A binder at this site had to cover a largely nonpolar patch of helical surface while accommodating the polar side chains and exposed loop backbone around it. Burying hydrocarbon is generally favorable, but burying a polar group carries a cost unless it finds a partner. The target was a pentatricopeptide repeat-containing protein from Cardamine amara subsp. amara, possibly a single domain of it, and the binder was a 94-residue minibinder. All structures and effects on binding came from a model, with nothing measured at the bench.

Target sequence: MRESGLEPDSATFVSVLSAFAQTGAISLGSWVHQYIVCEGIDLNVKLGTALINLYSRCGDVGKAREVFDKMKETNVAAWTAMISAYGTHGYGKEASITF

Starting binder: MIKFMDKEFREEARELFEEILKFFPGDDEIKILVAIFDKLSKKKSPSSYFLAYLVALAIFELFENHAKDSKKVEDDKEFKELYKNIKKFLKKIQ

Co-folded model of the target and the binder:
């Protein structure tokens, strides 16, 4: 049984994912994403946005969209990240339909 | 990959990070990752240790990228030895 307070917090996951996106360590970022899903960690706006940016930088707009669709709450940052992902990768029609 | 659970491997990785930072003291990304590694190592849970392992791998990837881009590394014996030690360490934990 896990002890409360010993697990990584949401800010730690965001920092790790942001660094992985910056360095191009996309497979490591994907492992973190899998861990988040398997452990049932809440996909809040900041964490979801970090995952969207990760997948956008590696060109996997499909996975970025999957993350966006699973977020319980979104804000301007999450919408901006998704719009940017579509625009950067030439999916302008998909962006207009989504938003 | 049970080895990332061992305290000895986290301690050895941390020593290597200090050596990396001697060559790249202004690299904010490495500094941030090292801070994250330290925080995760203190949590003493399997999940935190697994994430610390992934963070260590990312730090070593940044190191390799710098090694490719820096002419300083071509003529620096201490840097080449660090590179060799990191490769040996990666073979032990993988």
């Amino acid at each position: 049984m896990r002890e409360s307070g010993l697990e990584p917090d949401s800010a730690t996951f965001v920092s790790v994912l942001s660094a992985f996106a910056q360095t191009g360590a996309i497979s490591l970022g994907s492992w973190v994403h899998q861990y988040i899903v398997c452990e049932g960690i809440d996909l809040n706006v900041k964490l979801g946005t970090a995952l969207i940016n990760l997948y956008s930088r590696c060109g996997d707009v499909g996975k970025a969209r999957e993350v966006f669709d699973k977020m319980k709450e979104t804000n301007v940052a999450a919408w901006t990240a998704m719009i940017s992902a579509y625009g950067t990768h030439g999916y302008g029609k998909e962006a207009s339909i989504t938003f | 990959m049970i080895k990332f659970m061992d305290k000895e491997f986290r301690e050895e990785a941390r020593e290597l990070f200090e050596e990396i930072l001697k060559f790249f003291p202004g690299d904010d990304e490495i500094k941030i990752l090292v801070a994250i590694f330290d925080k995760l190592s203190k949590k003493k849970s399997p999940s935190s240790y697994f994430l610390a392992y992934l963070v260590a791998l990312a730090i070593f990837e940044l190191f390799e990228n710098h090694a490719k881009d820096s002419k300083k590394v071509e003529d620096d014996k201490e840097f080449k030895e660090l590179y060799k030690n990191i490769k040996k360490f990666l073979k032990k934990i993988q």

The binder met the target through its second and third helices and the loop between them. Each mutant carried one swap and was compared with the parent, the best design up to that point.

## Mutant 1: L54N

The L54N swap put a polar amide on the binder's third helix, where Leu54 had rested against the target's Phe20 and Trp31. The mutant was predicted to bind far worse, and the model could not place it reliably. Asparagine probably offered the aromatic rings too little nonpolar surface while giving up favorable contacts with water. The starting design remained the parent.

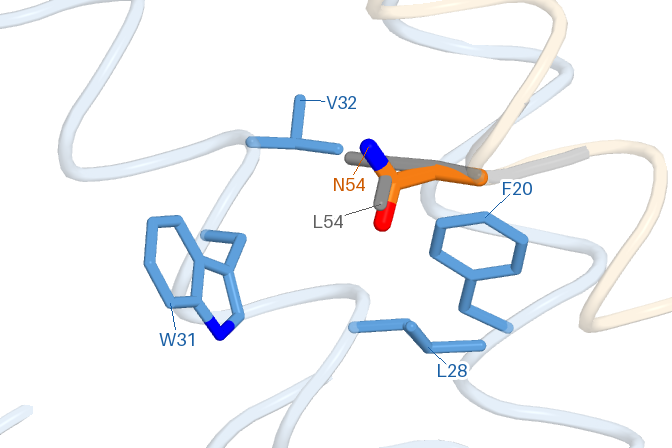
Close-up of L54N laid onto the parent's pose, with the old side chain in gray, the new one in orange and the target's Phe20, Leu28, Trp31 and Val32 in blue. These views use one predicted model apiece and draw its polar contacts as dashes; some don't hold up in repeat predictions, and the text doesn't count them.

## Mutant 2: L54S

L54S replaced the same leucine, beside the target's Phe20 and Trp31, with a small hydroxyl side chain. Predicted binding fell steeply, and the swap was dropped. No dependable bound structure emerged, but serine would presumably have left much of the leucine's space empty.

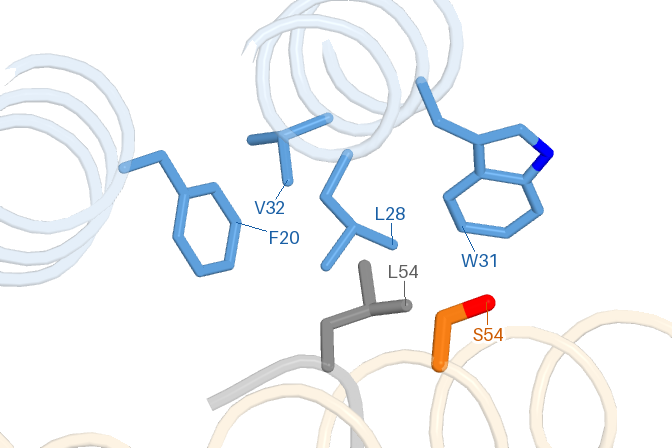
Close-up of L54S with the target's Phe20, Leu28, Trp31 and Val32.

## Mutant 3: L57M

Binder Leu57, a turn further along the third helix, touched the target's Leu28. With L57M, the design was predicted to bind worse, so leucine stayed. Met57 still reached Leu28, and the contacts alone did not explain the decline. A flexible methionine may have paid more to hold still without gaining a new partner.

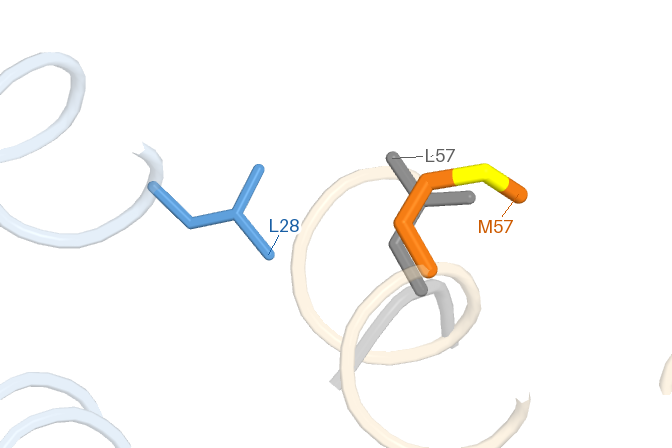
Close-up of L57M with the target's Leu28.

## Mutant 4: L40M

On the binder's second helix, Leu40 lay against the target's Pro8 and Thr12, and L40M substituted a longer, unbranched side chain. The prediction was for much weaker binding, with no trustworthy placement on the target. Since methionine is also nonpolar, shape may have mattered more here than hydrophobicity alone. The parent was unchanged.

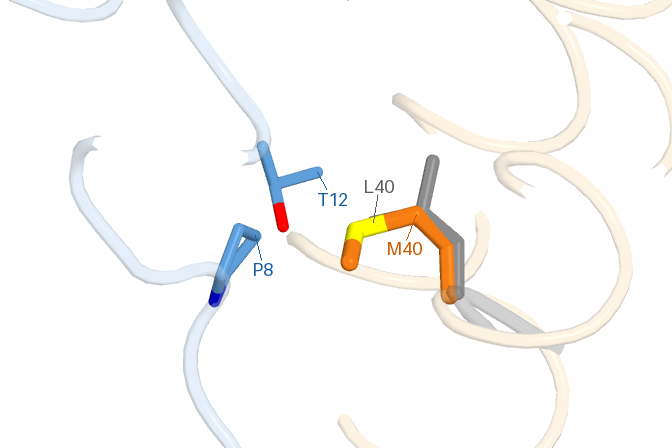
Close-up of L40M laid onto the parent's pose, with the target's Pro8 and Thr12.

## Mutant 5: L40V

L40V shortened the binder side chain that met the target's Pro8 and Thr12. This mutant, too, was predicted to bind far worse and was set aside, its position on the target uncertain. Valine has less reach and, branching next to the backbone, suits a helix less well. Together, the swaps at this position suggested a need for leucine's particular shape.

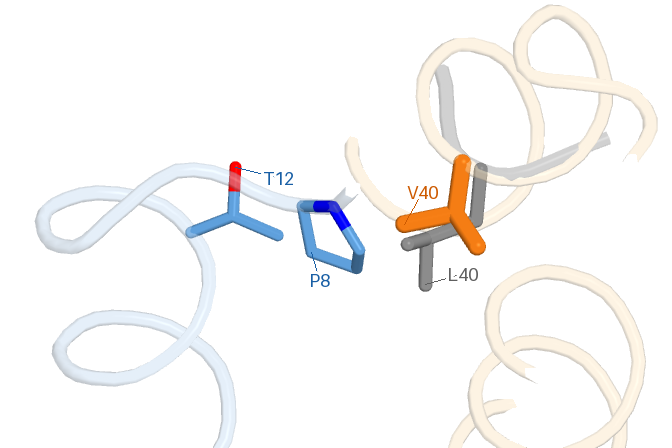
Close-up of L40V laid onto the parent's pose, with the target's Pro8 and Thr12.

## Mutant 6: L33A

Leu33, on the binder's second helix, covered the target's Ala19, and L33A trimmed it to a methyl group. A large predicted loss of binding followed, and leucine was retained. The model found no convincing complex. Because the target's alanine is so small, the binder probably had to supply the bulk that closed the gap.

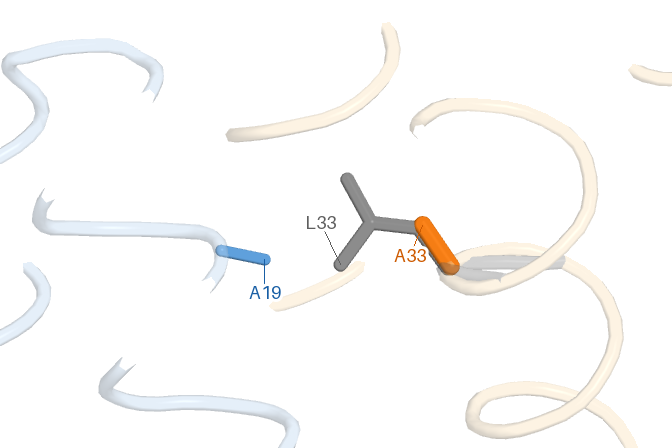
Close-up of L33A laid onto the parent's pose, with the target's Ala19.

## Mutant 7: V55W

V55W introduced a large indole ring on the binder's third helix, where Val55 had touched the target's Val16. The model predicted far worse binding and gave no reliable arrangement of the chains. A space suited to valine most likely could not hold tryptophan without pushing the helices apart. The swap was not kept.

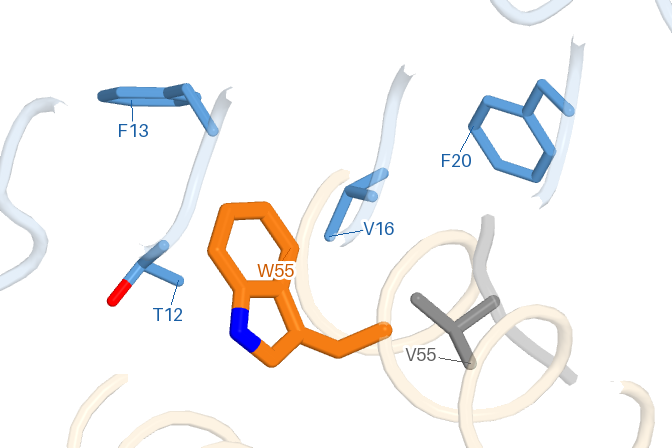
Close-up of V55W with the target's Thr12, Phe13, Val16 and Phe20.

## Mutant 8: S48V

Near the start of the binder's third helix, Ser48 formed a hydrogen bond with the backbone of the target's Leu6. The S48V mutant was predicted to bind worse than the parent and was discarded. Its bound geometry was doubtful. Valine has no hydroxyl to make that bond, and its extra bulk may have crowded the target's loop.

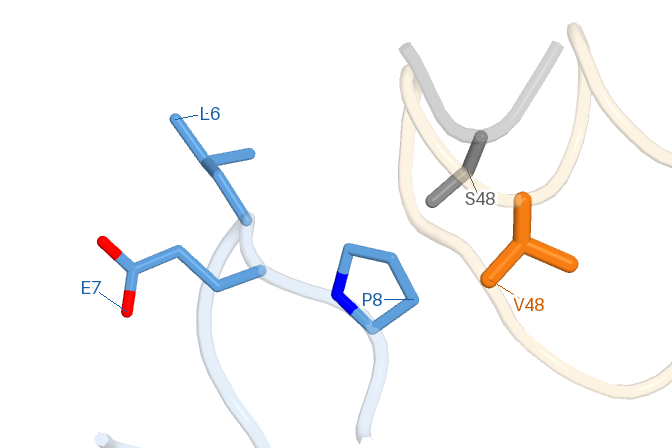
Close-up of S48V with the target's Leu6, Glu7 and Pro8.

## Mutant 9: L54E

L54E brought a negative charge to the spot where binder Leu54 met the target's Phe20 and Trp31. Binding was predicted to be far worse, with no credible complex, and the parent stood. Burying a carboxylate against aromatic rings is costly. Asparagine, serine and glutamate differ in size, so their shared loss pointed to polarity as the likely problem.

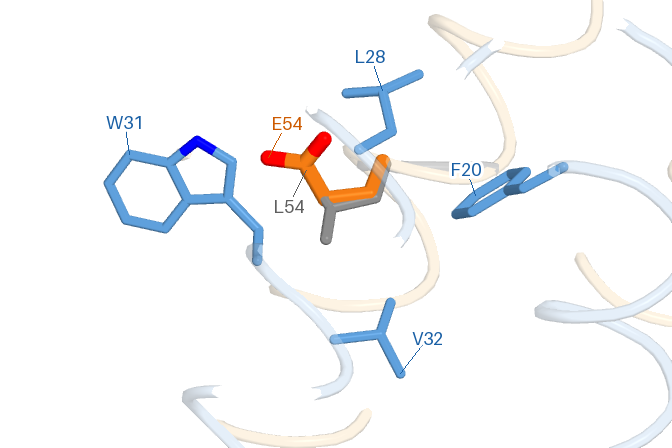
Close-up of L54E laid onto the parent's pose, with the target's Phe20, Leu28, Trp31 and Val32.

## Mutant 10: E29Q

Glu29, on the binder's second helix, made a hydrogen bond to the target's Gln22, and E29Q exchanged its carboxylate for a neutral amide. This mutant was predicted to bind better and became the parent. Gln29 bonded to the backbone of Gln22 and also lay against the target's Thr23. An amide can donate a hydrogen bond to a backbone carbonyl, which a carboxylate cannot, and it was probably cheaper to shield from water.

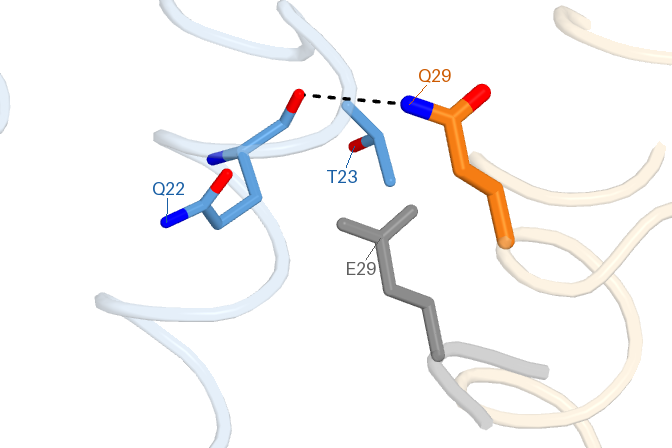
Close-up of E29Q with the target's Gln22 and Thr23.

## Mutant 11: S47F

In the new parent, Ser47 on the binder's third helix formed hydrogen bonds with the target's Glu7 and Tyr35 and nestled against Pro8 and Tyr35. S47F replaced it with an aromatic ring. Predicted binding dropped sharply, and serine stayed. The model could not settle on a complex, plausibly because phenylalanine both removed the hydroxyl and overfilled the space.

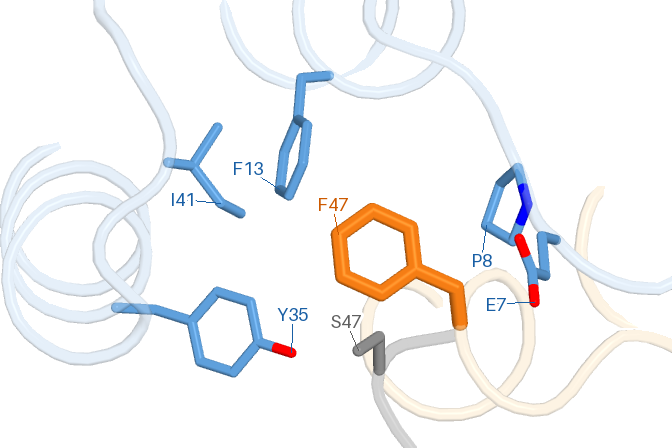
Close-up of S47F with the target's Glu7, Pro8, Phe13, Tyr35 and Ile41.

## Mutant 12: A58T

A58T added a methyl and a hydroxyl to Ala58, which sat on the binder's third helix against the target's Phe20. The result was a design predicted to bind far worse, which was not carried forward. With no reliable structure the cause was uncertain, but there may have been little room beside the ring and no partner for the hydroxyl.

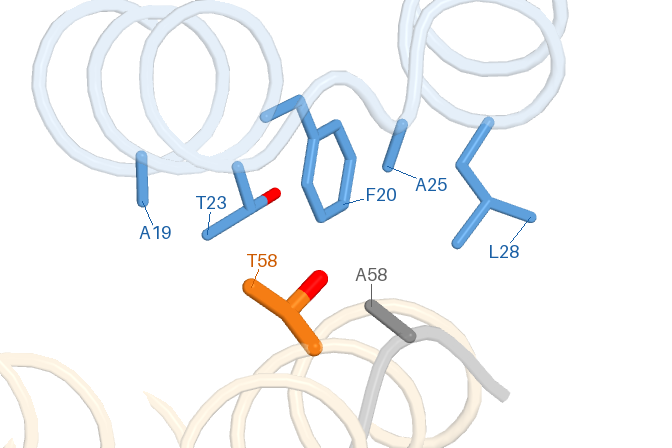
Close-up of A58T with the target's Ala19, Phe20, Thr23, Ala25 and Leu28.

## Mutant 13: K43E

Lys43, at the end of the binder's second helix, lay along the target's Leu6 and Pro8, and K43E reversed its charge. The mutant was predicted to bind far worse and was dropped. Glu43 formed a hydrogen bond with the target's Thr12 but no longer covered Leu6 or Pro8. The new bond apparently could not repay the lost nonpolar contact, and the target's nearby Glu7 may have repelled the carboxylate.

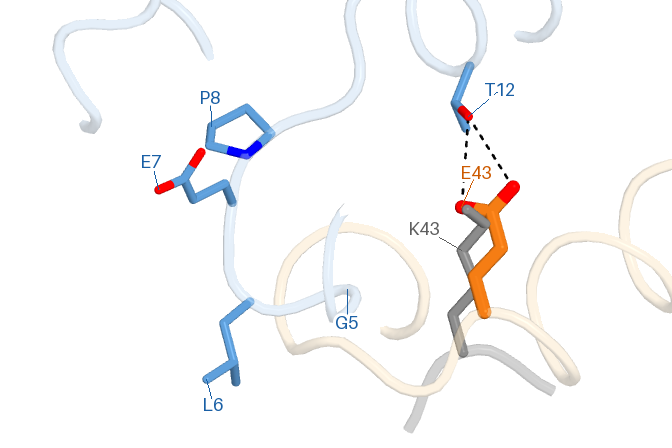
Close-up of K43E with the target's Gly5, Leu6, Glu7, Pro8 and Thr12.

## Mutant 14: L51T

On the third helix, binder Leu51 fitted among the target's Pro8, Phe13 and Val32. L51T made it shorter and partly polar. The model predicted a large loss of binding and left the binder's placement unresolved. Threonine probably underfilled this hydrophobic hollow and brought a hydroxyl into it. Leucine was retained.

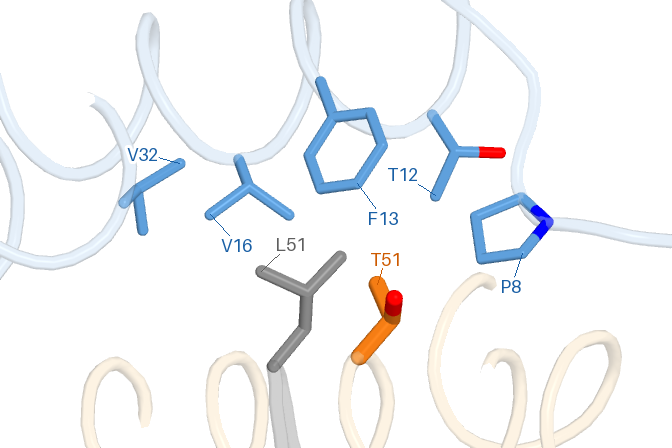
Close-up of L51T with the target's Pro8, Thr12, Phe13, Val16 and Val32.

## Mutant 15: K43M

K43M replaced binder Lys43, which lay along the target's Leu6 and Pro8, with a long, uncharged side chain. Better binding was predicted, and this mutant, which also carried E29Q, became the parent. Met43 kept the contacts with Leu6 and Pro8 and reached the target's Thr12, while its backbone formed a hydrogen bond with that of Leu6. Taken with K43E, this suggested that lysine had been useful for its hydrocarbon stem, and that the loop preferred nonpolar cover to either charge.

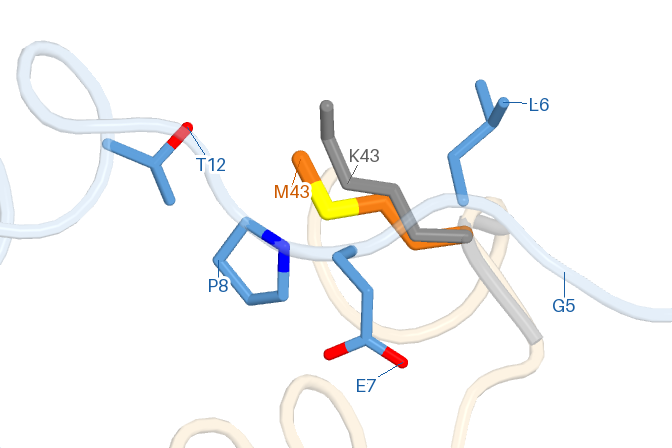
Close-up of K43M with the target's Gly5, Leu6, Glu7, Pro8 and Thr12.

## Mutant 16: S45N

In the binder's connecting loop, Ser45 touched the target's Gly5 and made a hydrogen bond to the backbone of Leu6. The S45N swap was predicted to make binding far worse and was not adopted. Asn45 kept the bond to Leu6 but leaned on the target's Glu7 in place of Gly5. Binder Ser47 lost its hydrogen bond to Glu7, and binder Leu62 lost contact with the target's Thr23. The larger side chain may have disturbed the loop enough to affect the far end of the interface.

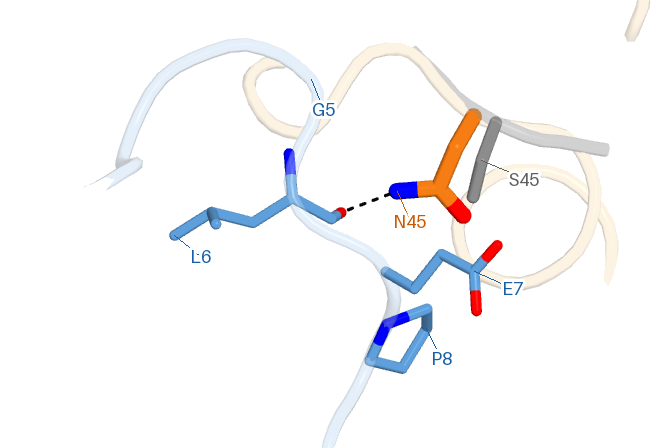
Close-up of S45N with the target's Gly5, Leu6, Glu7 and Pro8.

## Mutant 17: L57E

L57E placed a carboxylate where binder Leu57 touched the target's Leu28. Compared with the parent, which was kept, the mutant was predicted to bind far worse. Glu57 made no lasting contact with the target, and the binder shifted. Binder Gln29 lost its bond to the backbone of the target's Gln22, and binder Met43 lost both its backbone bond and its nonpolar contact with the target's Leu6. Leu28 seemed to need a nonpolar partner, consistent with the milder penalty for methionine.

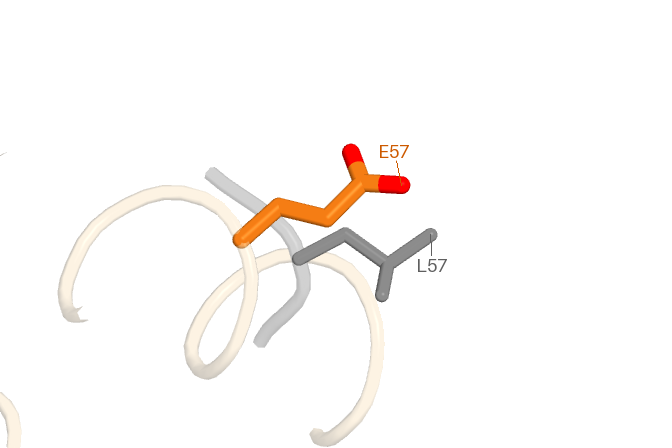
Close-up of L57E with the parent laid onto the mutant's pose, and no target residue near enough to be drawn.

## Mutant 18: I36M

Ile36, on the binder's second helix, only grazed the target's Ser15, Val16 and Ala19, and I36M offered a longer reach. Predicted binding was essentially unchanged, so the parent stayed. Met36 settled against those same residues, but binder Leu33 lost contact with the target's Phe20, and binder Met43 with the target's Thr12. The local gain and these losses may have cancelled.

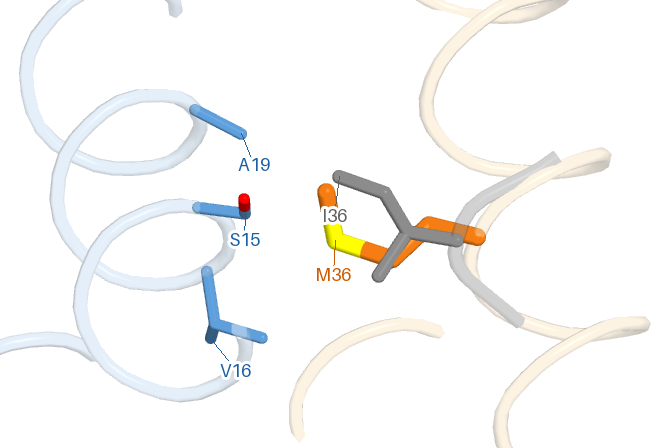
Close-up of I36M with the target's Ser15, Val16 and Ala19.

## The final design

The best design was mutant 15, carrying E29Q and K43M. It was predicted to bind far better than the starting design, and the model was confident in its interface.

Final binder: MIKFMDKEFREEARELFEEILKFFPGDDQIKILVAIFDKLSKMKSPSSYFLAYLVALAIFELFENHAKDSKKVEDDKEFKELYKNIKKFLKKIQ

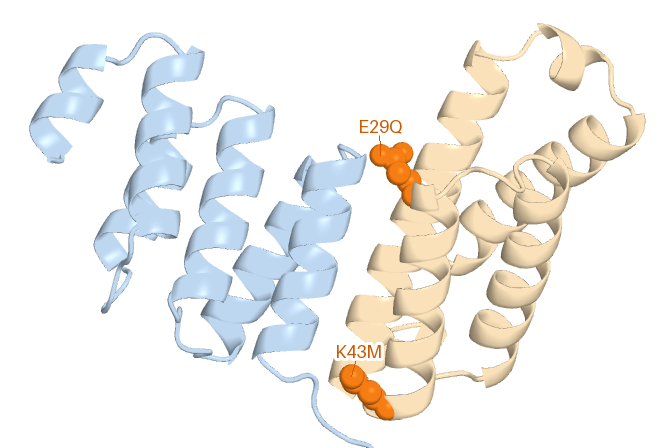
The whole final complex, with the target in pale blue, the binder in pale orange and the side chains of binder Gln29 and Met43 as orange spheres.

## What the target wanted

The predictions favored a closely fitted hydrophobic center. Binder Leu51 met the target's Pro8, Phe13 and Val32, Leu54 met Phe20 and Trp31, and Leu57 met Leu28. Leucine was also preferred at binder positions 33 and 40, although Leu40 was not among the final contacts. Binder Val55, against the target's Val16 and Phe20, and Ala58, against Phe20, appeared to need compact nonpolar side chains, whereas position 36 tolerated isoleucine or methionine. Binder Phe50 touched the target's Trp31 and Tyr35, and binder Leu62 touched Thr23, but neither was varied.

At the edges, the model favored neutral residues that could lie close to the target's backbone: glutamine at binder position 29 for the target's Gln22 and Thr23, and methionine at 43 for Leu6, Pro8 and Thr12. Small serines were preferred at binder positions 45, 47 and 48 beside the target's loop, with Ser45 bonding to the backbone of Leu6 and Ser47 to Glu7 and Tyr35. The predictions argued against polar or charged groups in the hydrophobic center, shortening its leucines, placing a carboxylate at binder position 43, and enlarging the small residues at 45, 47, 48, 55 and 58.